# Side-chain changes in a minibinder against a Chlorobiaceae cyclase/dehydrase

Target cyclase/dehydrase: MTPHSGQTPDSLCTRLLKGEITVDLTWLENDTTGVSSAVFIKASAASVWETISDYNNLSKTLPKVVSSRVIQRHDNDVTIEQTGRTGILIFERTVSFVLRAREEKPASIEFHQIEGDFSTYEGHWIIEPLEQYDGCVLHYQATIKPAFFAPAILVSFVQRQDLPGVMGAHKHQAETLEQSRKQRS

Starting minibinder, 69 residues: SEERERLRQGWLKAIYEIRDKYRSVSPGDVEEREAKRAMLLKSLAGFRLYARNEEEFQEAREVVREALQ

Computed backbone of the complex, before any changes:
């Protein structure tokens, strides 16, 4: 019997395949919050990509997004203006920000805030195909610090409450798109 | 456990930090006062999950009550 030398991907994969949405939180230096989340989506990487990169329609798919629009695009570099009360909302506040995103279709979106209501807001989305299960794991990671006063533990708590809704909405939308694609083939 | 104690200390620290900020909010700044009040009440709710016992929770609740009066 071999002792565990680290966290096994099989145990996480089993949880995700059962439909669990994971949320992991860390406290970082300077009262900055680290967050990671994952969900299994029974859809192709292409369908998941179309869902997470549909920036102009995120107010229709994601909870608490008031508006989201692409204001500039140069190939894989996208600038997005967003207003919301979700994902990073603390105490039901409206937050606004402009993100710069670097796309690597259909695998990843890296982003960071270039102006807005955060001192720090950066992270990534990663689409990991699991071909043997006819789907993907969607990974989200972010580093967050509001520009207004908010204790890091409270930011973390709000993220734990809100993030499953965001991940679940992406899952639902991508699986819906996948079904419509199968019907056209 | 070490993780539970870290969370307990974090929630308690948040209560005192918010209280101090609340005390310095201008009386005319209604929006800022309500935001800090909401933070304080939510932090107390978080602390309830990790307080060592009922007595410790009641002490934290009293700190919040006095700050908000």
């Amino acid at each position: 019997m071999t002792p565990h030398s680290g966290q096994t991907p099989d145990s996480l994969c089993t949880r995700l395949l059962k439909g669990e949405i994971t949320v992991d939180l860390t406290w970082l230096e300077n009262d900055t919050t680290g967050v990671s989340s994952a969900v299994f989506i029974k859809a192709s990487a292409a369908s998941v990509w179309e869902t997470i990169s549909d920036y102009n329609n995120l107010s229709k798919t994601l909870p608490k997004v008031v508006s989201s629009r692409v204001i500039q695009r140069h190939d894989n570099d996208v600038t997005i203006e967003q207003t919301g009360r979700t994902g990073i909302l603390i105490f039901e506040r409206t937050v606004s920000f402009v993100l710069r995103a670097r796309e690597e279709k259909p695998a990843s979106i890296e982003f960071h805030q270039i102006e807005g209501d955060f001192s720090t807001y950066e992270g990534h989305w990663i689409i990991e195909p699991l071909e043997q299960y006819d789907g993907c794991v969607l990974h989200y990671q972010a580093t967050i610090k509001p520009a207004f006063f908010a204790p890091a533990i409270l930011v973390s708590f709000v993220q734990r409450q809100d993030l499953p809704g965001v991940m679940g909405a992406h899952k639902h939308q991508a699986e819906t798109l996948e079904q419509s694609r199968k019907q056209r083939s | 456990s070490e993780e539970r104690e870290r969370l307990r200390q974090g929630w308690l620290k948040a209560i005192y930090e918010i209280r101090d900020k609340y005390r310095s909010v201008s009386p005319g700044d209604v929006e800022e006062r309500e935001a800090k009040r909401a933070m304080l009440l939510k932090s107390l709710a978080g602390f309830r999950l990790y307080a060592r016992n009922e007595e410790e929770f009641q002490e934290a609740r009293e700190v919040v009550r006095e700050a908000l009066q």

The site is largely hydrophobic, built around the target's loop residues Phe91, Phe149 and Pro151 and its helical Ile153, Leu154 and Phe157. From the binder's first helix, Arg6 and Leu7 meet Trp27 on a target strand, Trp11 covers the three helical residues, and Ala14, Ile18 and Lys21 line the target's Phe149–Pro151 loop. The binder's second helix contributes Lys36, Met39 and Lys42.

Every structure and outcome here is a prediction, with no binding measurement behind it. All changes are in the binder, and each design is compared with its parent, the best design up to that point.

## Gly10Lys

What happens when Gly10, in the first helix, becomes lysine?

Predicted affinity falls sharply. Gly10 only grazes target Ile153, and the lysine design cannot be placed reliably on the target. There may be too little room here for a long, charged side chain. The starting design remains the parent.

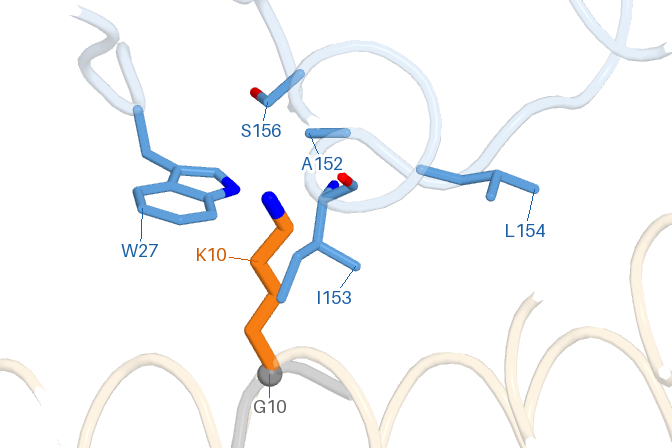
Gly10Lys on the parent's pose, with the old residue gray, the new one orange, and target residues including Trp27 and Ile153 blue. The close-ups each come from a single predicted structure, whose polar contacts are dashed; the description keeps to bonds found in a majority of the models.

## Arg6Phe/Trp11Tyr/Lys21Trp

How does the first helix fare with new aromatic residues at positions 6, 11 and 21?

Predicted affinity falls, and the parent stays. In the parent, Arg6 meets target Trp27, Trp11 spans target Ile153, Leu154 and Phe157, and Lys21 lies against target Phe149. Tyrosine may cover less of the patch than tryptophan, but the new pose is uncertain and no change is isolated.

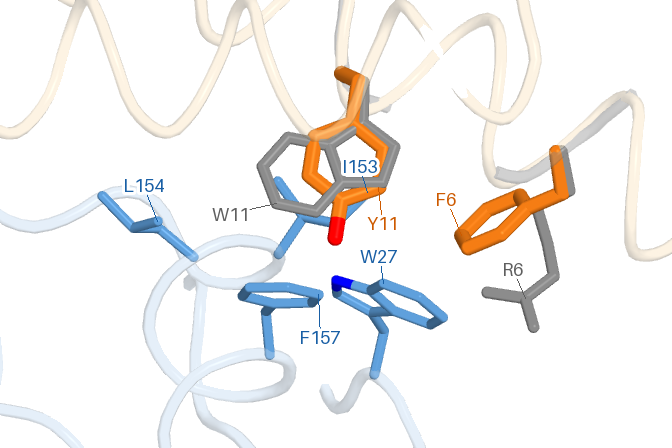
Arg6Phe and Trp11Tyr on the parent's pose, with target Trp27, Ile153, Leu154 and Phe157.

## Ile18Trp

What follows from putting tryptophan at first-helix position 18?

A large fall in predicted affinity follows, so Ile18 is kept. It fits against target Phe149 and Pro151, whereas the tryptophan design has no dependable pose. Both residues are hydrophobic, which suggests that the problem is size or shape.

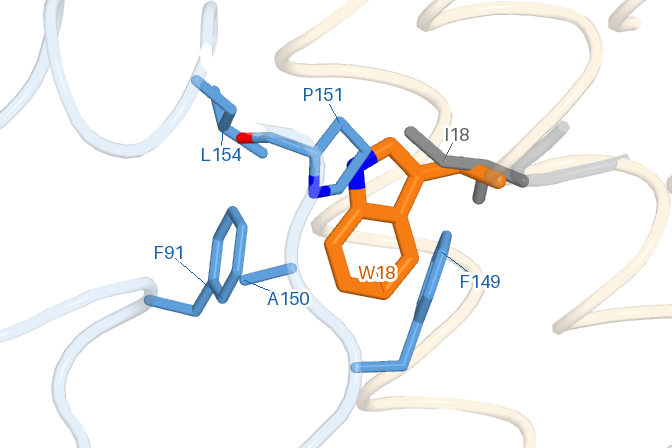
Ile18Trp on the parent's pose, near target Phe149, Ala150 and Pro151.

## Ala14Ile/Met39Ile

Suppose each helix gains an isoleucine, at positions 14 and 39. What is the effect?

Predicted affinity falls steeply, and neither change is kept. The parent's Ala14 sits on target Pro151, and its Met39 reaches target Phe91, Phe149 and Leu154. The new contacts are unresolved. Branched isoleucine could crowd the first position or lack methionine's flexible reach at the second.

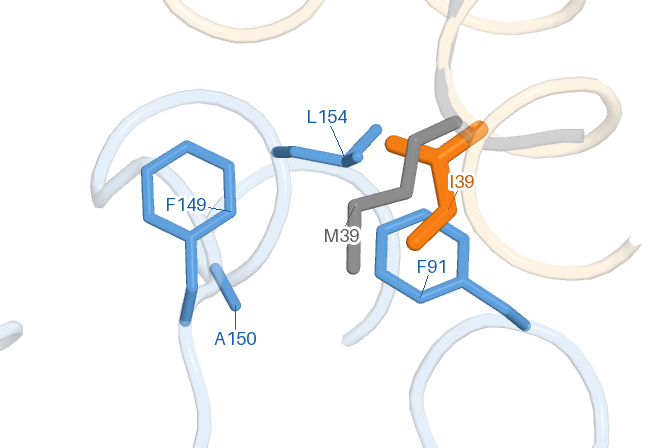
Met39Ile on the parent's pose, among target Phe91, Phe149 and Leu154.

## Ile18Val/Lys21Glu/Lys42Arg

What comes of shortening Ile18, reversing the charge of Lys21 and swapping Lys42 for arginine?

Together they bring a large fall in predicted affinity, and the parent stands. Binder Ile18 and Lys21 share target Phe149, while Lys42 lies along target Leu154 and Phe157. Valine and glutamate offer the loop less hydrocarbon, though without a trustworthy pose that explanation is tentative.

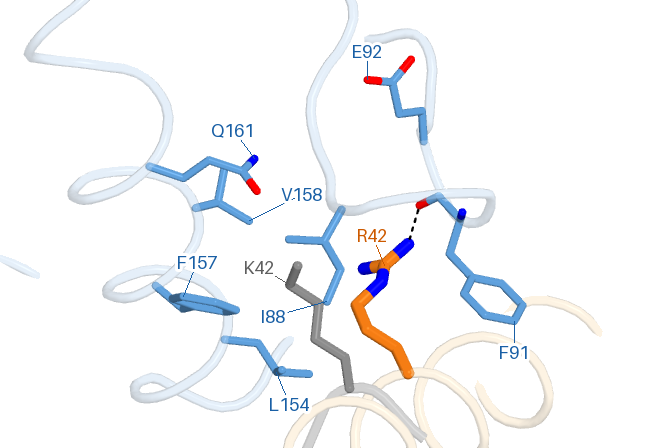
Lys42Arg, with target residues including Phe91, Leu154 and Phe157.

## Leu7Ile/Ala14Glu/Lys42Arg

And if Lys42Arg comes with Leu7Ile and Ala14Glu in the first helix?

Again predicted affinity falls far below that of the parent, which is retained. Its Leu7 touches target Trp27 and its Ala14 target Pro151, but the new design has no clear placement. Glutamate against proline may bury an unpaired charge. The arginine, shared with the previous design, could also contribute.

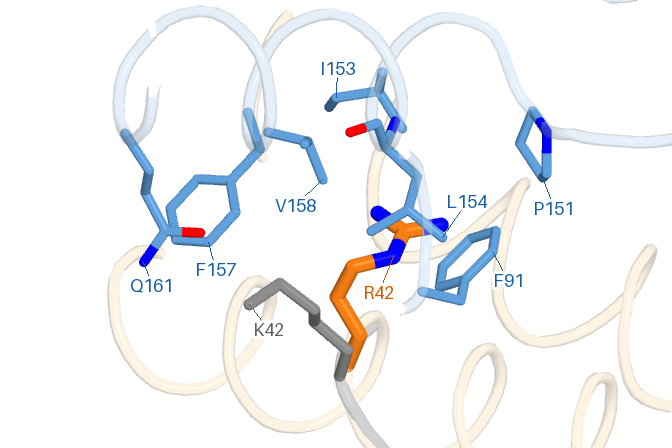
Lys42Arg on the parent's pose, near target Ile153, Leu154 and Phe157.

## Met39Asn

How does the second helix respond to asparagine at position 39?

Predicted affinity falls sharply, so methionine stays. Met39 nestles among target Phe91, Phe149 and Leu154, and no reliable complex emerges with asparagine. A short polar amide probably leaves this oily space unfilled and finds few hydrogen-bond partners.

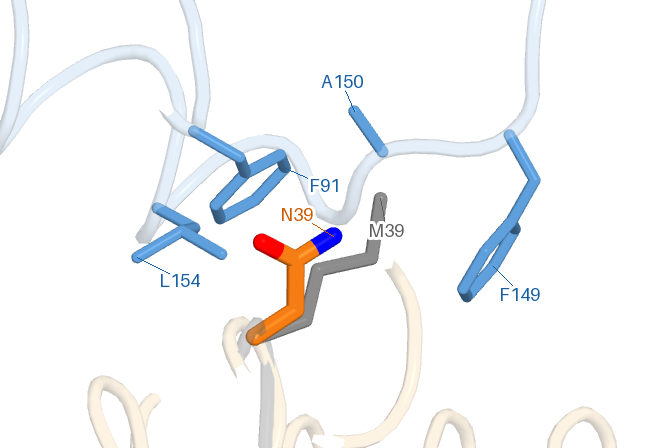
Met39Asn on the parent's pose, with target Phe91, Phe149 and Leu154.

## Ser43Trp

What does tryptophan do one turn further along, in place of Ser43?

It produces a steep fall in predicted affinity and is dropped. Ser43 just brushes target Leu154, and the tryptophan's contacts cannot be assigned. A light contact need not mean spare room, and the large ring may hold the helix away from the target.

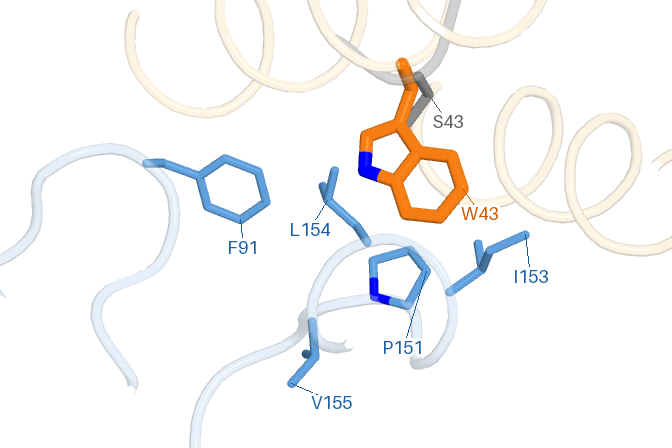
Ser43Trp on the parent's pose, near target Pro151, Ile153 and Leu154.

## Gly46Met

What happens when Gly46, in the second helix, becomes methionine?

Predicted affinity rises. Gly46 has no lasting contact with the target, whereas Met46 rests on target Phe157. A flexible, sulfur-containing side chain suits an aromatic ring, and replacing glycine may also steady the helix. Although binder Arg6 loses touch with target Trp27, this design becomes the parent.

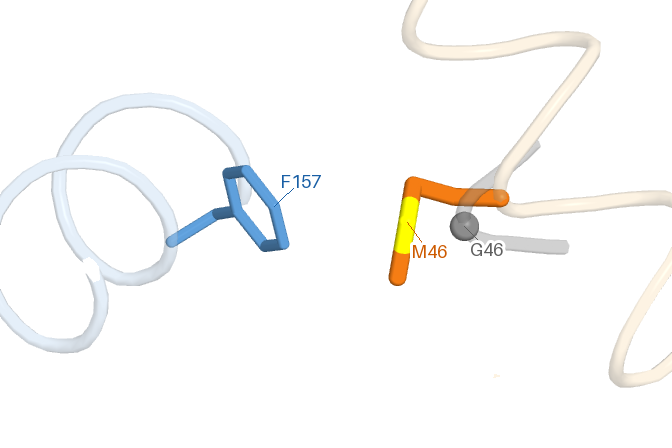
Gly46Met beside target Phe157.

## Met39Gln

With Met46 in place, how does glutamine compare with methionine at position 39?

Predicted affinity falls a long way, and Met39 is retained. In this parent it contacts target Ala150 and Leu154, while the glutamine design has no settled pose. Glutamine is close to methionine in length, so this result and Met39Asn together point to polarity as the likely problem.

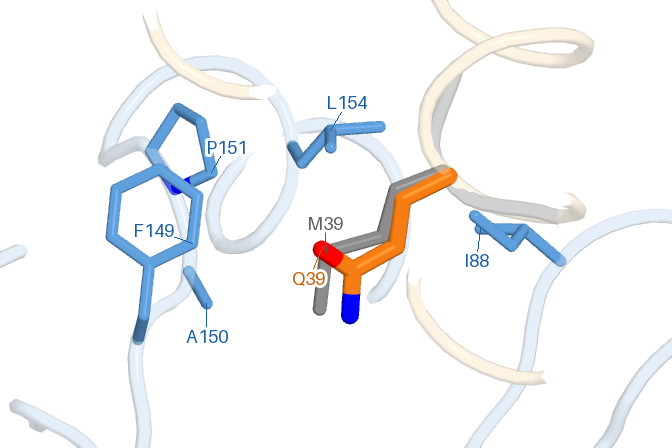
Met39Gln on the parent's pose, with target Phe149, Ala150 and Leu154.

## Trp11Thr/Glu17Leu/Ala38Met

What is the net effect of threonine at 11, leucine at 17 and methionine at 38?

The net effect is a large fall in predicted affinity, so none is kept. The parent's Trp11 covers target Ile153, Leu154 and Phe157, its Glu17 skims target Phe149 and Pro151, and its second-helix Ala38 meets target Phe91. Losing the broad tryptophan ring is a plausible cause, but the pose is uncertain and the changes are not separated.

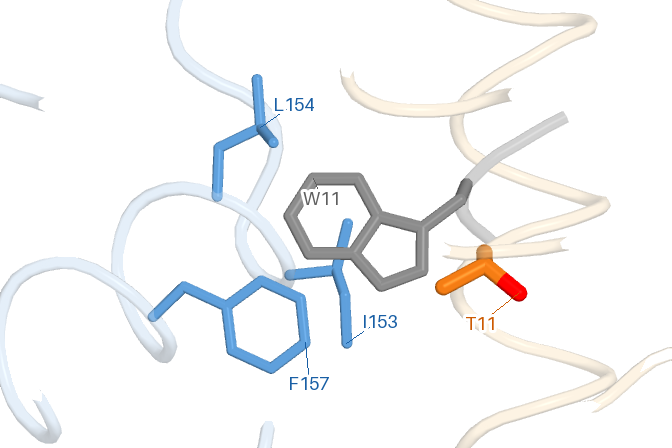
Trp11Thr, with target Ile153, Leu154 and Phe157.

## Glu34Ala

What results from trimming second-helix Glu34 to alanine?

Predicted affinity holds about level, and the parent keeps its place. Glu34 leans on target Phe91 and alanine gives up that contact, while binder Arg6 regains target Trp27. Either the glutamate contributes little or the two shifts offset each other.

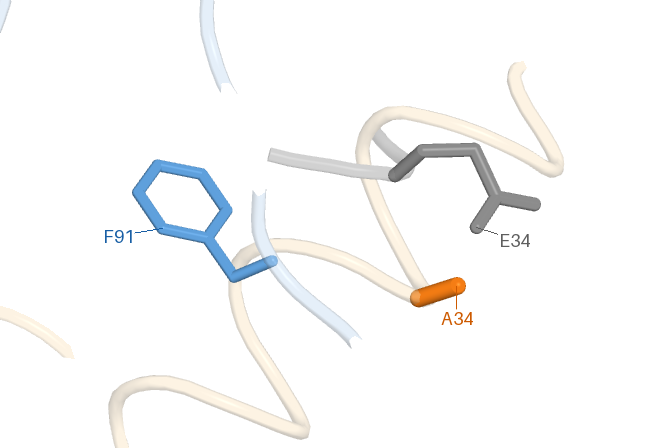
Glu34Ala beside target Phe91.

## Trp11Met/Glu31Met

How does the binder fare with methionines replacing its Trp11 and Glu31?

Its predicted affinity falls, leaving the parent unchanged. Met11 keeps target Ile153 but loses Leu154 and Phe157. On the second helix, binder Met31 reaches target Phe91 where glutamate had no stable contact, and binder Leu7 picks up target Ile153. These additions apparently do not make up for the tryptophan's coverage.

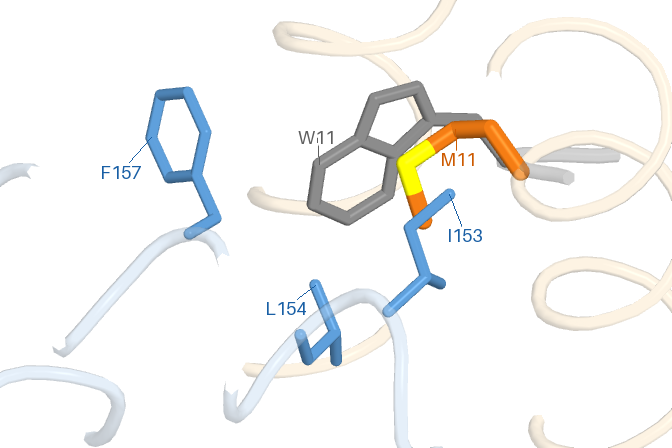
Trp11Met, with target Ile153, Leu154 and Phe157.

## Glu3Tyr/Trp11Phe/Met46Pro

What do tyrosine at 3, phenylalanine at 11 and proline at 46 do together?

Predicted affinity falls heavily, and all three are discarded. The parent's Glu3, early in the first helix, makes no consistent contact, while its Trp11 and Met46 both engage target Phe157. The new design cannot be positioned with confidence. Proline may distort the second helix, and the smaller ring at 11 may add to the cost.

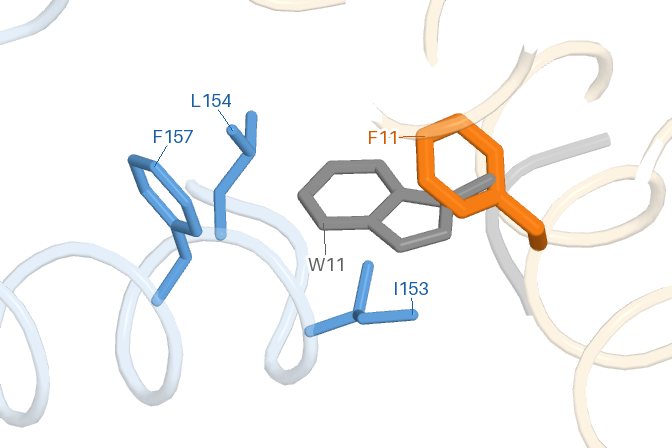
Trp11Phe on the parent's pose, with target Ile153, Leu154 and Phe157.

## Ala35Arg/Lys36Leu

What if the second-helix neighbours Ala35 and Lys36 become arginine and leucine?

The pair gives a rise in predicted affinity and is carried forward. In the parent, Ala35 only grazes target Phe91, and Lys36 target Phe149. Now Arg35 lies against target Phe91 and Arg93, and Leu36 settles onto Phe149. Binder Arg6 also regains target Trp27, while binder Glu34 leaves Phe91. Closer packing on the two rings probably outweighs the repulsion between the arginines, though neither change can be credited alone.

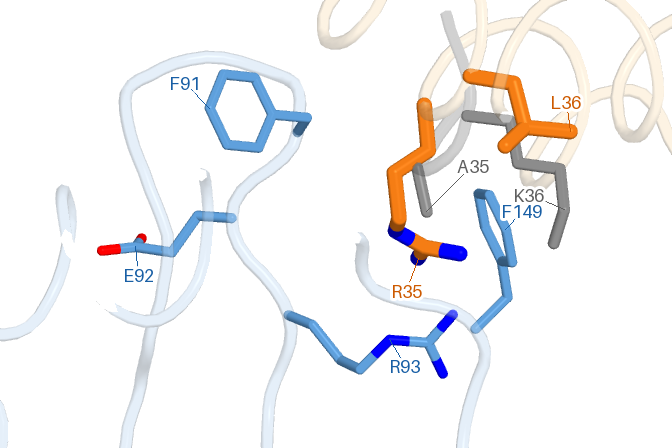
Ala35Arg/Lys36Leu, with target Phe91, Arg93 and Phe149.

## Lys21Leu/Arg35Gln/Leu36Tyr

How do glutamine and tyrosine serve at those same positions, alongside leucine at 21?

Predicted affinity falls sharply, so the parent stays. Its Lys21 and Leu36 both touch target Phe149, and its Arg35 meets target Phe91 and Arg93. Glutamine removes the like-charge pairing, yet no reliable pose results. Tyrosine might crowd Phe149, but the contacts do not settle the cause.

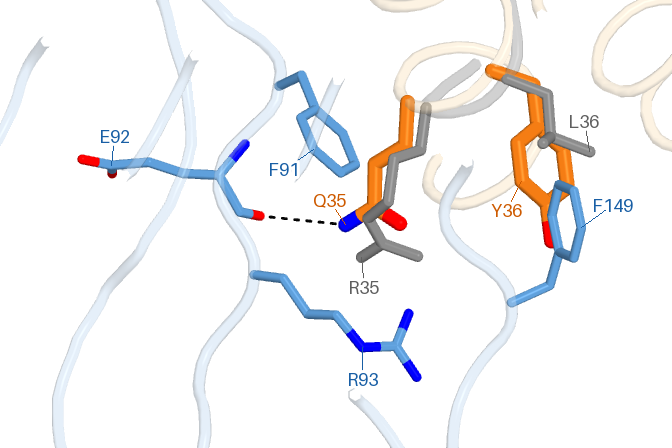
Arg35Gln and Leu36Tyr, with target Phe91, Arg93 and Phe149.

## Lys21His/Lys42Phe/Ser43Ala

What follows from histidine at 21, phenylalanine at 42 and alanine at 43?

Predicted affinity rises, and all three changes are kept. The parent's Lys42 contacts only target Phe157, whereas Phe42 reaches target Ile88, Phe91, Leu154 and Phe157. His21 maintains the contact with target Phe149, Ala43 gives up serine's faint touch on Leu154, and binder Ala38 leaves Phe91. An aromatic ring bridging the target's loop and helix is the likeliest explanation, although no design isolates it.

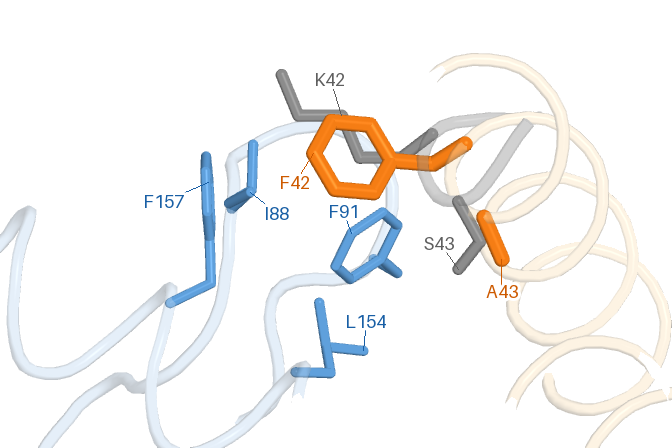
Lys42Phe and Ser43Ala, with target Ile88, Phe91, Leu154 and Phe157.

## Lys21His/Ala35Arg/Lys36Leu/Lys42Phe/Ser43Ala/Gly46Met

The best design overall carries these six changes, and its predicted affinity is far above that of the start.

Its sequence: SEERERLRQGWLKAIYEIRDHYRSVSPGDVEERERLRAMLLFALAMFRLYARNEEEFQEAREVVREALQ

The interface is modelled with confidence. Around the hydrophobic centre, binder Lys13 forms a salt bridge with target Asp31, and binder Glu32 with target Arg93. These may temper the like charges that binder Glu17 and Arg35, respectively, bring near the same residues.

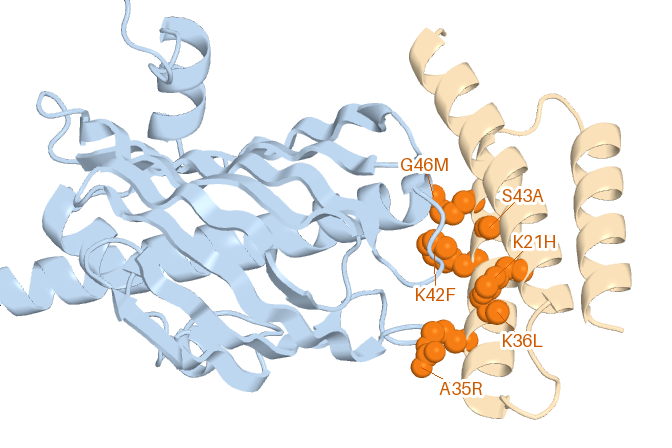
The whole final complex, with the target pale blue, the binder pale orange and side chains that differ from the start as orange spheres.

## What this target wants from a binder

The predictions favor hydrophobic side chains sized to their places. On the binder's first helix, that means a broad tryptophan at 11 over target Ile153, Leu154 and Phe157, small residues at 10 and 14, and isoleucine at 18 against target Phe149 and Pro151. On the second, it means methionine at 39 beside target Leu154 and at 46 on target Phe157. Binder Arg35 with Leu36, and Phe42 with His21 and Ala43, are favored as groups, while position 34 accepts glutamate or alanine.

The predictions disfavor polar amides at binder position 39, lysine at 10 and tryptophan at 18 or 43. Every design that replaces Trp11, enlarges Ala14, or introduces Arg42 or Pro46 also loses predicted affinity, though always in company with other changes.